User: Which surface does this nanobody cover on its target, a bacterial DUF3158 family protein?

Target: MFRQYRDIFERIENVREDIRKTIFMREQLIETFNQSLGGLRLSMRLRKRSGGLLAWRNIATRSSKQRDYDLLHYRDDLGRLPQTVRNQLLQFDKQRILLNLNWSMLQHESKQLNQAAKKIEANTTVIEPMLS

Starting binder: QVKLQQSGGGLVQPGGSLRLSCAASESVLGEAVLGWYRQAPGNQRELVATIFLDGLTTYADSVKGRFTISRDNAKNTVYLQMNNLEPGDTAVYYCNLKIVDRGGGPRNYWGQGTQVTVSS

Backbone model:
């Protein structure tokens, strides 16, 4: 609950720390995928146009129109893989979804906090001199 | 500052088992990427196993099905269970903790290393 103007800045700092953690975990997830499953025709990458979300990409597809980053879009390719590899892909996909959720929530909260702070500061700057 | 204290290891015959332990000085395992690395003489340090926040584990191809990484957050300890050991598993094993420190950037913390020797 925000009771005072300074509570916004405290929350902004906490959000910044959580963003740094999320960025690090995304980088580690991609690196771990490349080290353990990097020989697959599927890869995981950040897509900056989608707000920096982790997405699946079929490396064999060169079309820029490939925009479905859901793992199930590649289910025919999955069916050709050993069960242990499919299970690993599922676990990577769960982590991808959770990190994307955290990223999206943090970006939205950061935006809301900054907007609130700007409104309070702008109105205070105009009105406070009027009171004296 | 996270300090990592390793235990376990030693000499074992082929086909044997060992369990490595790595205790963290702080309660941070729930916020970190944990791993085990190994280095044989003359070789580069290589990743053996990783465990992520939600329990995602990965393994190098050479150890899949034989090694298991696990953690006990209550004991602040990460483990590597090594079964069916082979002479090629002979190396110094290092635990690793990767975390973003508050107010800082990414940090790697390393254990002191423990020798595992599989003599044929």
């Amino acid at each position: 609950m925000f009771r005072q103007y300074r509570d916004i800045f405290e929350r902004i700092e906490n959000v910044r720390e959580d963003i740094r953690k999320t960025i690090f975990m995304r980088e580690q997830l991609i690196e771990t995928f490349n080290q353990s499953l990097g020989g697959l025709r599927l890869s995981m990458r950040l897509r900056k146009r989608s707000g920096g979300l982790l997405a699946w990409r079929n490396i064999a597809t060169r079309s820029s129109k490939q925009r479905d980053y859901d793992l199930l879009h590649y289910r025919d390719d999955l069916g050709r893989l050993p069960q242990t590899v499919r299970n690993q892909l599922l676990q990577f996909d769960k982590q991808r979804i959770l990190l994307n959720l955290n990223w999206s929530m943090l970006q939205h909260e950061s935006k809301q906090l900054n907007q609130a702070a700007k409104k309070i500061e702008a109105n205070t700057t105009v009105i406070e001199p009027m009171l004296s | 500052q996270v300090k990592l204290q390793q235990s376990g290891g030693g000499l074992v015959q082929p086909g044997g088992s060992l369990r490595l332990s790595c205790a963290a000085s702080e309660s941070v395992l729930g916020e970190a990427v944990l791993g085990w690395y190994r280095q044989a003489p003359g070789n580069q340090r290589e990743l053996v196993a990783t465990i992520f926040l939600d329990g995602l584990t990965t393994y190098a191809d050479s150890v899949k099905g034989r090694f298991t990484i696990s953690r006990d957050n209550a004991k602040n300890t990460v483990y590597l269970q090594m079964n069916n050991l082979e002479p090629g598993d002979t190396a110094v094993y290092y635990c690793n903790l990767k975390i973003v420190d508050r107010g800082g950037g990414p940090r790697n913390y390393w254990g002191q290393g423990t020798q595992v020797t599989v003599s044929s």

Model: It covers a helical face, with CDR3 over target Lys21 and Phe24, and CDR2 reaching from target Met25 and Thr32 across to Phe92. Numbering is sequential along each chain and follows no antibody scheme. Every structure and outcome here is computed, with nothing measured in a lab.

User: Does changing binder phenylalanine 52 to asparagine, leucine 53 to arginine and aspartate 54 to threonine improve binding, or is it a liability?

Model: It's a large predicted liability. Binder Phe52 originally covers target Gln28, Leu29 and Thr32, while binder Leu53 meets target Met25. The mutant has no reliable pose. Polar replacements plausibly suit this partly greasy patch poorly.

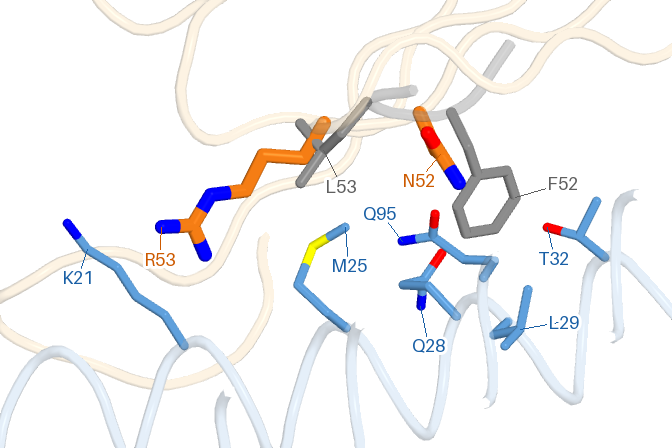
Phenylalanine 52 to asparagine and leucine 53 to arginine near target Met25 and Leu29, with old side chains gray, new ones orange and target residues blue. Only one of the repeated predictions is pictured each time, with dashes for its possible hydrogen bonds; the discussion ignores those that don't recur across predictions.

User: How does alanine 32 to tryptophan, with phenylalanine 52 to threonine, leucine 53 to valine and isoleucine 99 to tyrosine, stack up against the start?

Model: Far behind in predicted binding, with no trustworthy placement. Shrinking binder Phe52 and Leu53 may uncover target Leu29 and Met25, while tryptophan may crowd a spot where alanine only grazes that methionine.

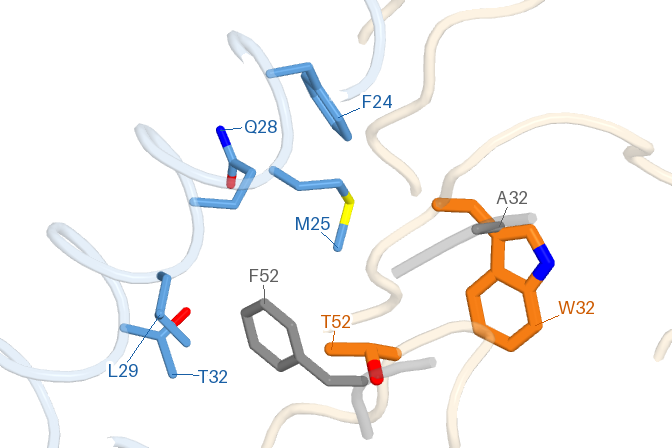
Phenylalanine 52 to threonine and alanine 32 to tryptophan near target Met25 and Leu29.

User: Does changing threonine 50 to tyrosine, leucine 56 to valine and threonine 58 to isoleucine hurt binding?

Model: Yes, predicted binding suffers greatly. Both binder threonines sit against target Thr32, where larger groups may not fit, and valine may fall short of target Phe92. Without a dependable pose, these remain guesses.

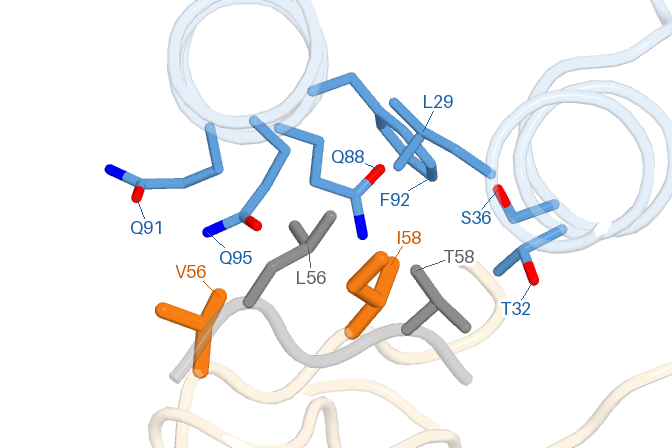
Threonine 58 to isoleucine and leucine 56 to valine near target Thr32 and Phe92.

User: Is leucine 56 to phenylalanine an improvement or a liability?

Model: It improves predicted binding, and this mutant becomes the template for further changes. The ring keeps leucine's contacts with target Gln91, Phe92 and Gln95 and adds Leu29, suggesting that it fills the space between helices better. Elsewhere, binder Lys98 gains a salt bridge to target Glu31.

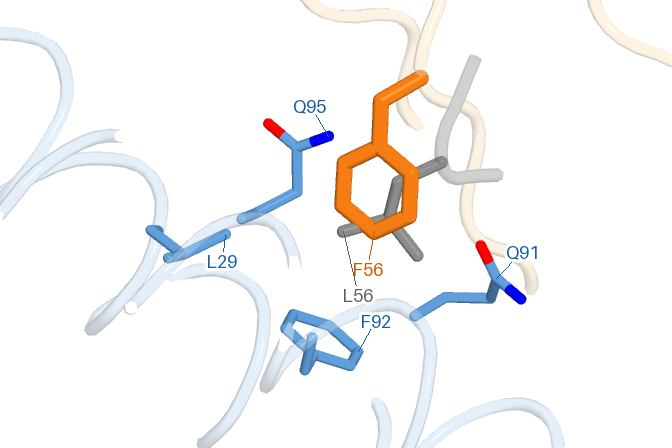
Leucine 56 to phenylalanine among target Leu29, Gln91, Phe92 and Gln95.

User: How does isoleucine 99 to tyrosine alone compare with the template?

Model: Roughly level in the prediction, so it isn't kept. Either side chain only brushes target Phe24, probably leaving the added ring little to do.

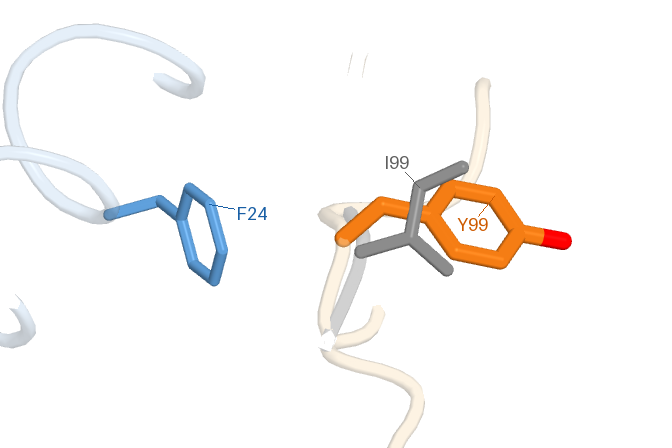
Isoleucine 99 to tyrosine near target Phe24.

User: Does changing leucine 53 to isoleucine, glycine 104 to tyrosine and proline 106 to tryptophan hurt?

Model: Yes, modelled binding weakens. The tyrosine lies against target Arg20 and Ile23, and the tryptophan adds a hydrogen bond to target Glu27. However, glycine's backbone hydrogen bond to target Arg20 disappears, as does binder Lys98's salt bridge. Those losses may outweigh the added packing.

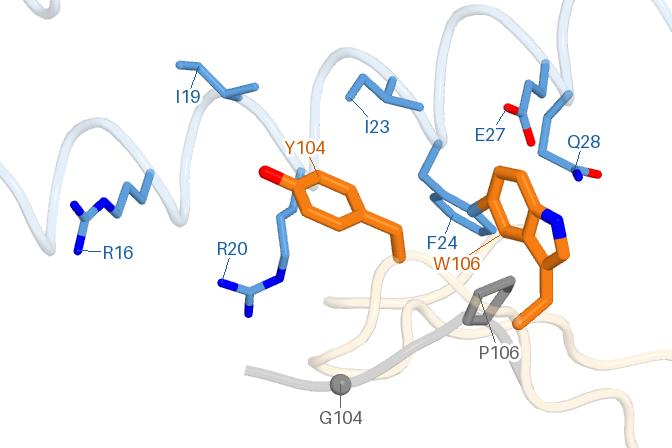
Proline 106 to tryptophan and glycine 104 to tyrosine near target Arg20, Phe24 and Glu27.

User: Does changing phenylalanine 56 to tryptophan, threonine 58 to asparagine and lysine 98 to isoleucine help or hinder?

Model: It's predicted to hinder binding severely, leaving the pose uncertain. Isoleucine cannot form lysine's salt bridge to target Glu31, and tryptophan may be too bulky beside target Phe92, though neither effect is isolated.

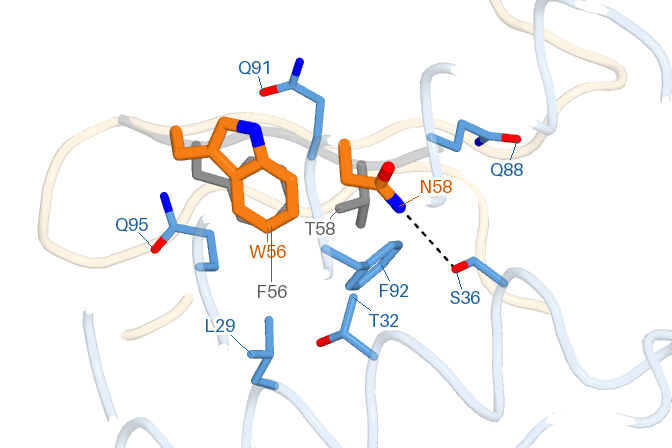
Phenylalanine 56 to tryptophan and threonine 58 to asparagine near target Thr32 and Phe92.

User: Where does a mutant with threonine 50 to asparagine, valine 100 to tyrosine, arginine 102 to glutamine and proline 106 to leucine stand?

Model: Far behind the template, as computed. The original residues touch target Thr32, Lys21, Phe24 and Glu17. No convincing pose emerges to show which replacement matters.

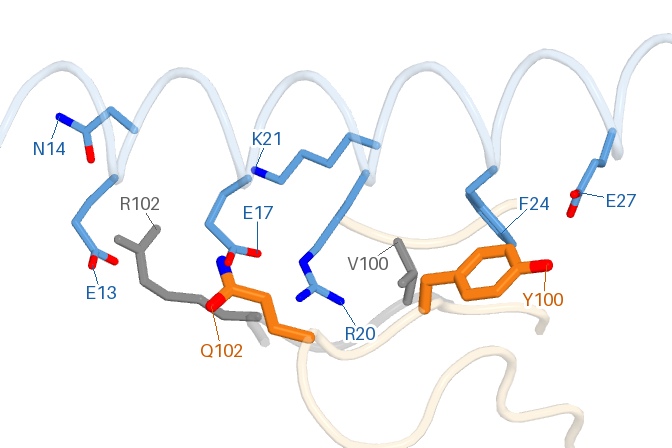
Valine 100 to tyrosine and arginine 102 to glutamine, laid onto the template's pose near target Glu17, Lys21 and Phe24.

User: Is binding hurt by phenylalanine 56 to histidine, tyrosine 59 to serine, valine 100 to methionine and glycine 103 to methionine?

Model: Yes, the predicted loss is large, and the binder cannot be reliably placed. Histidine may be too polar beside target Leu29 and Phe92, but the other changes could also contribute.

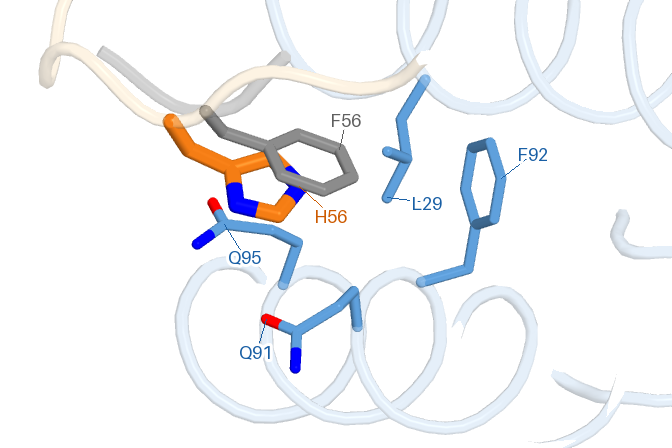
Phenylalanine 56 to histidine near target Leu29 and Phe92.

User: Does lysine 98 to arginine improve binding, or is it a liability?

Model: It's a predicted liability. Arginine still touches target Phe24, but trades the salt bridge with target Glu31 for packing and a hydrogen bond at target Gln28. Since the charge is unchanged, lysine's shape apparently matters.

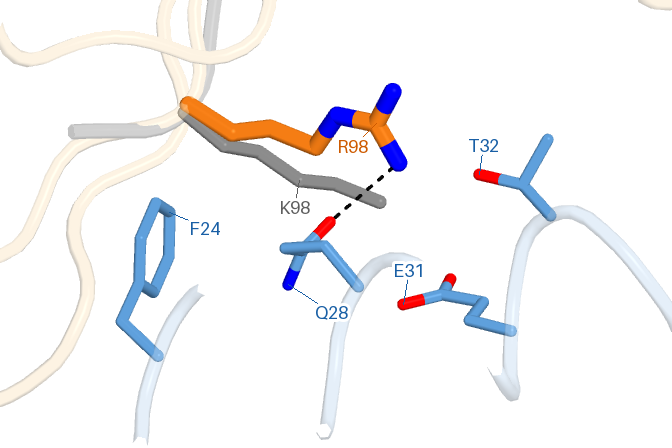
Lysine 98 to arginine near target Phe24, Gln28 and Glu31.

User: How does proline 106 to isoleucine stack up?

Model: About level in modelled binding, so the template stays. Both offer a nonpolar surface to target Phe24. Binder Leu53 also reaches that ring now, while binder Phe56 loses touch with target Phe92.

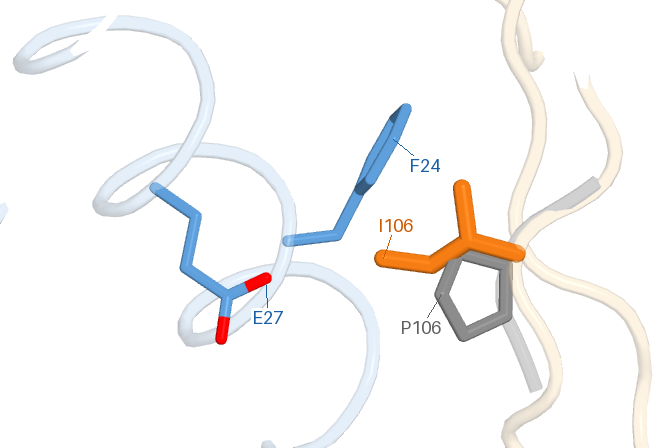
Proline 106 to isoleucine near target Phe24 and Glu27.

User: Does changing valine 33 to leucine, aspartate 54 to threonine, threonine 58 to serine and lysine 98 to histidine hurt?

Model: Yes, predicted binding falls sharply, with no credible pose. The changes put binder Asp54's hydrogen bond to target Gln95 and binder Lys98's salt bridge at risk, and leucine may crowd target Phe24 and Gln28.

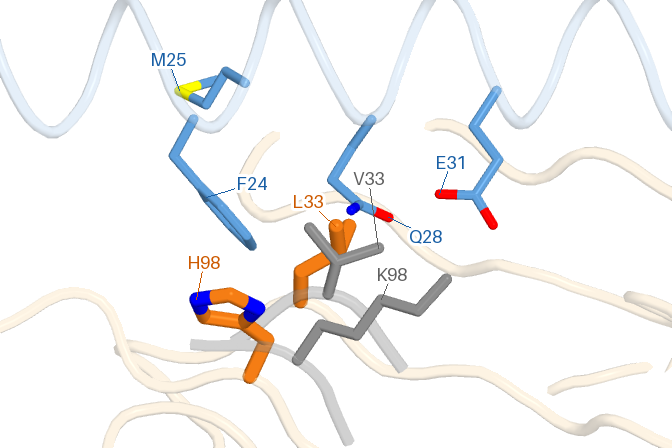
Lysine 98 to histidine and valine 33 to leucine near target Phe24, Gln28 and Glu31.

User: Is glycine 103 to glutamine an improvement or a liability?

Model: Neither; it's predicted to be neutral, and glycine stays. Its backbone hydrogen bond to target Glu17 seems dispensable, since glutamine loses it without gaining any lasting contact.

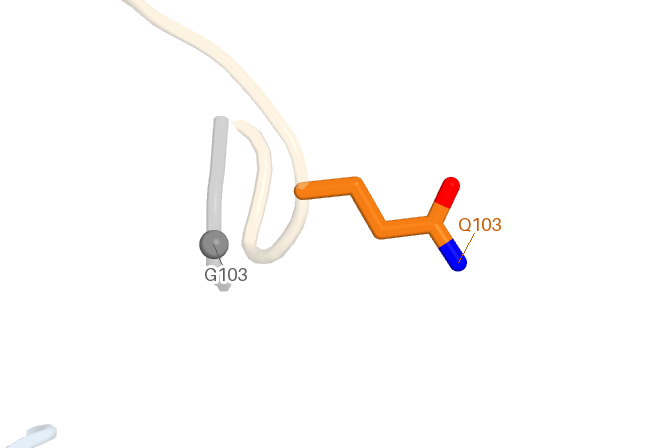
Glycine 103 to glutamine, with the old binder laid onto the new pose.

User: How does changing the binder's glutamate 31 to tryptophan compare with the template?

Model: Roughly level in computed binding, so it isn't adopted. In the template this CDR1 glutamate only skims target Lys21, while tryptophan rests against target Glu17 and Lys21. Binder Asp54's hydrogen bond and binder Val100's contact with target Lys21 are lost, perhaps cancelling the gain.

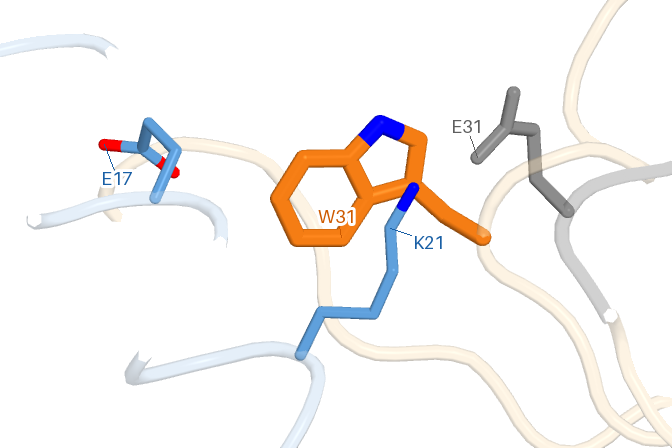
Glutamate 31 to tryptophan near target Glu17 and Lys21.

User: Does glycine 104 to tryptophan hurt binding?

Model: Yes, it's expected to weaken it. Tryptophan finds no stable partner, and two backbone hydrogen bonds vanish, from this position to target Arg20 and from binder Gly103 to target Glu17. Tyrosine here also loses the first, suggesting that the loop relies on glycine's small size or flexibility.

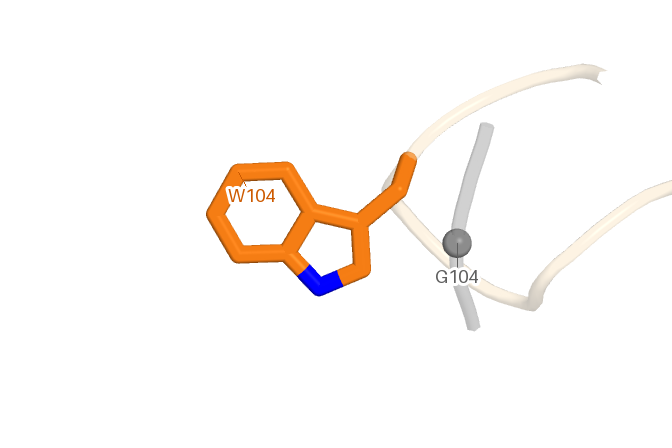
Glycine 104 to tryptophan, with the old binder laid onto the new pose.

User: Does changing alanine 32 to serine, isoleucine 99 to tyrosine, valine 100 to methionine and aspartate 101 to proline help or hinder?

Model: It helps predicted binding, and all four changes enter the template. Methionine keeps valine's contact with target Phe24 but not Lys21, tyrosine and proline only graze the target, and serine has no lasting contact. These contacts don't explain the gain, though proline might stiffen CDR3 in a useful shape.

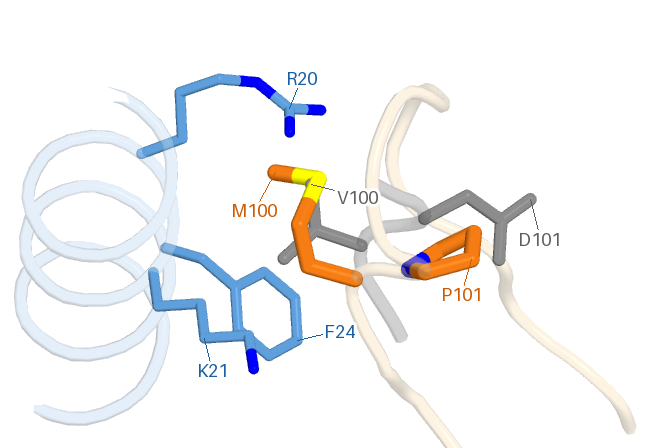
Valine 100 to methionine and aspartate 101 to proline near target Arg20, Lys21 and Phe24.

User: How does valine 33 to leucine, with phenylalanine 56 to leucine, methionine 100 to valine and proline 101 to aspartate, stack up?

Model: Far behind in predicted binding. Binder Leu33 keeps target Gln28 but loses Met25, while the restored Leu56 and Val100 touch the same target residues as those they replace. Hydrogen bonds to target Gln35 and Arg20 disappear elsewhere. Undoing three adopted changes probably contributes, but their effect cannot be separated from the new leucine's.

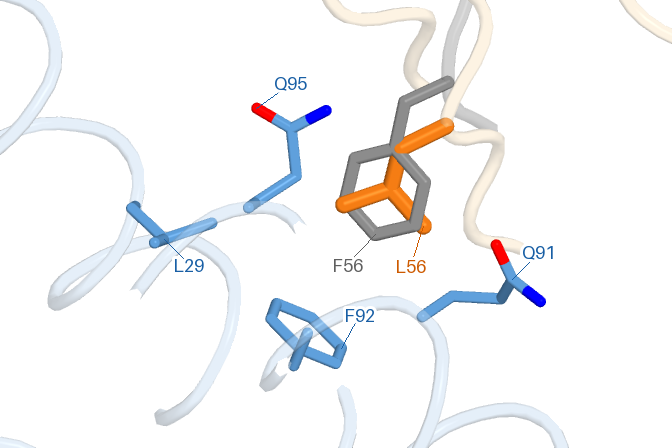
Phenylalanine 56 to leucine near target Leu29, Gln91, Phe92 and Gln95.

User: Does changing threonine 57 to isoleucine, proline 106 to isoleucine and arginine 107 to leucine hurt?

Model: No, it helps modelled binding, and this mutant becomes the template. Binder Ile106 keeps proline's contact with target Phe24, while binder Ile57 and Leu107 make no persistent contact. Binder Val33 and Leu53 now reach target Phe24 as binder Lys98 leaves it. The benefit may be indirect, since the change at 106 alone is neutral on an earlier template.

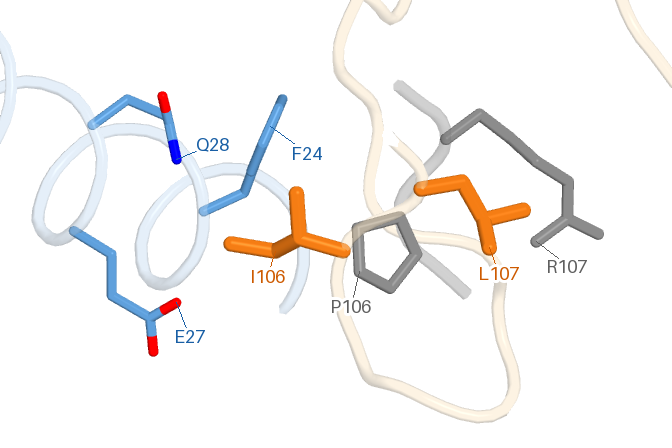
Proline 106 to isoleucine and arginine 107 to leucine near target Phe24, Glu27 and Gln28.

User: Which design is best overall?

Model: That last mutant, predicted to bind far better than the start. It carries Ser32, Phe56, Ile57, Tyr99, Met100, Pro101, Ile106 and Leu107.

Final binder: QVKLQQSGGGLVQPGGSLRLSCAASESVLGESVLGWYRQAPGNQRELVATIFLDGFITYADSVKGRFTISRDNAKNTVYLQMNNLEPGDTAVYYCNLKYMPRGGGILNYWGQGTQVTVSS

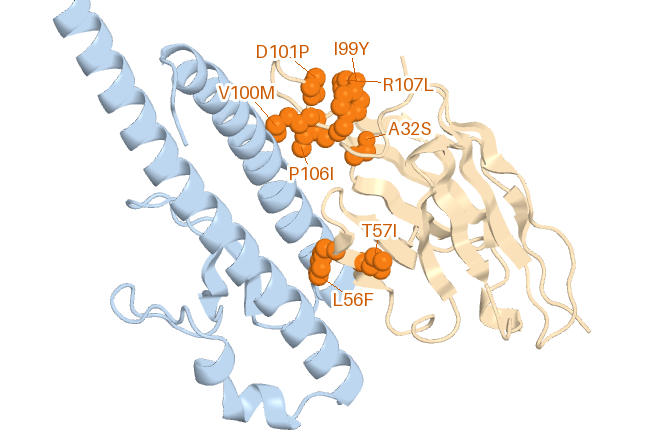
The final complex, with the target pale blue, the binder pale orange and side chains that differ from the start as orange spheres.

User: What does this target want from a binder?

Model: The predictions favor nonpolar cover over two patches. Binder Phe52 and Phe56 span target Met25, Leu29 and Phe92, with phenylalanine at 56 the only change shown to help alone. Binder Val33, Leu53, Met100 and Ile106 surround target Phe24 with medium-sized greasy side chains.

Around these, the predictions favor polar partners: binder Lys98 for target Glu31, binder Arg102 for target Glu17, binder Asp54 for target Gln95 and binder Tyr37 for target Gln35.

They disfavor arginine at binder position 98 and large rings in place of binder Gly104. Less certainly, since the changes come in groups, they argue against small or polar residues at binder positions 52 and 53, leucine at 33, and replacing the threonines at 50 and 58.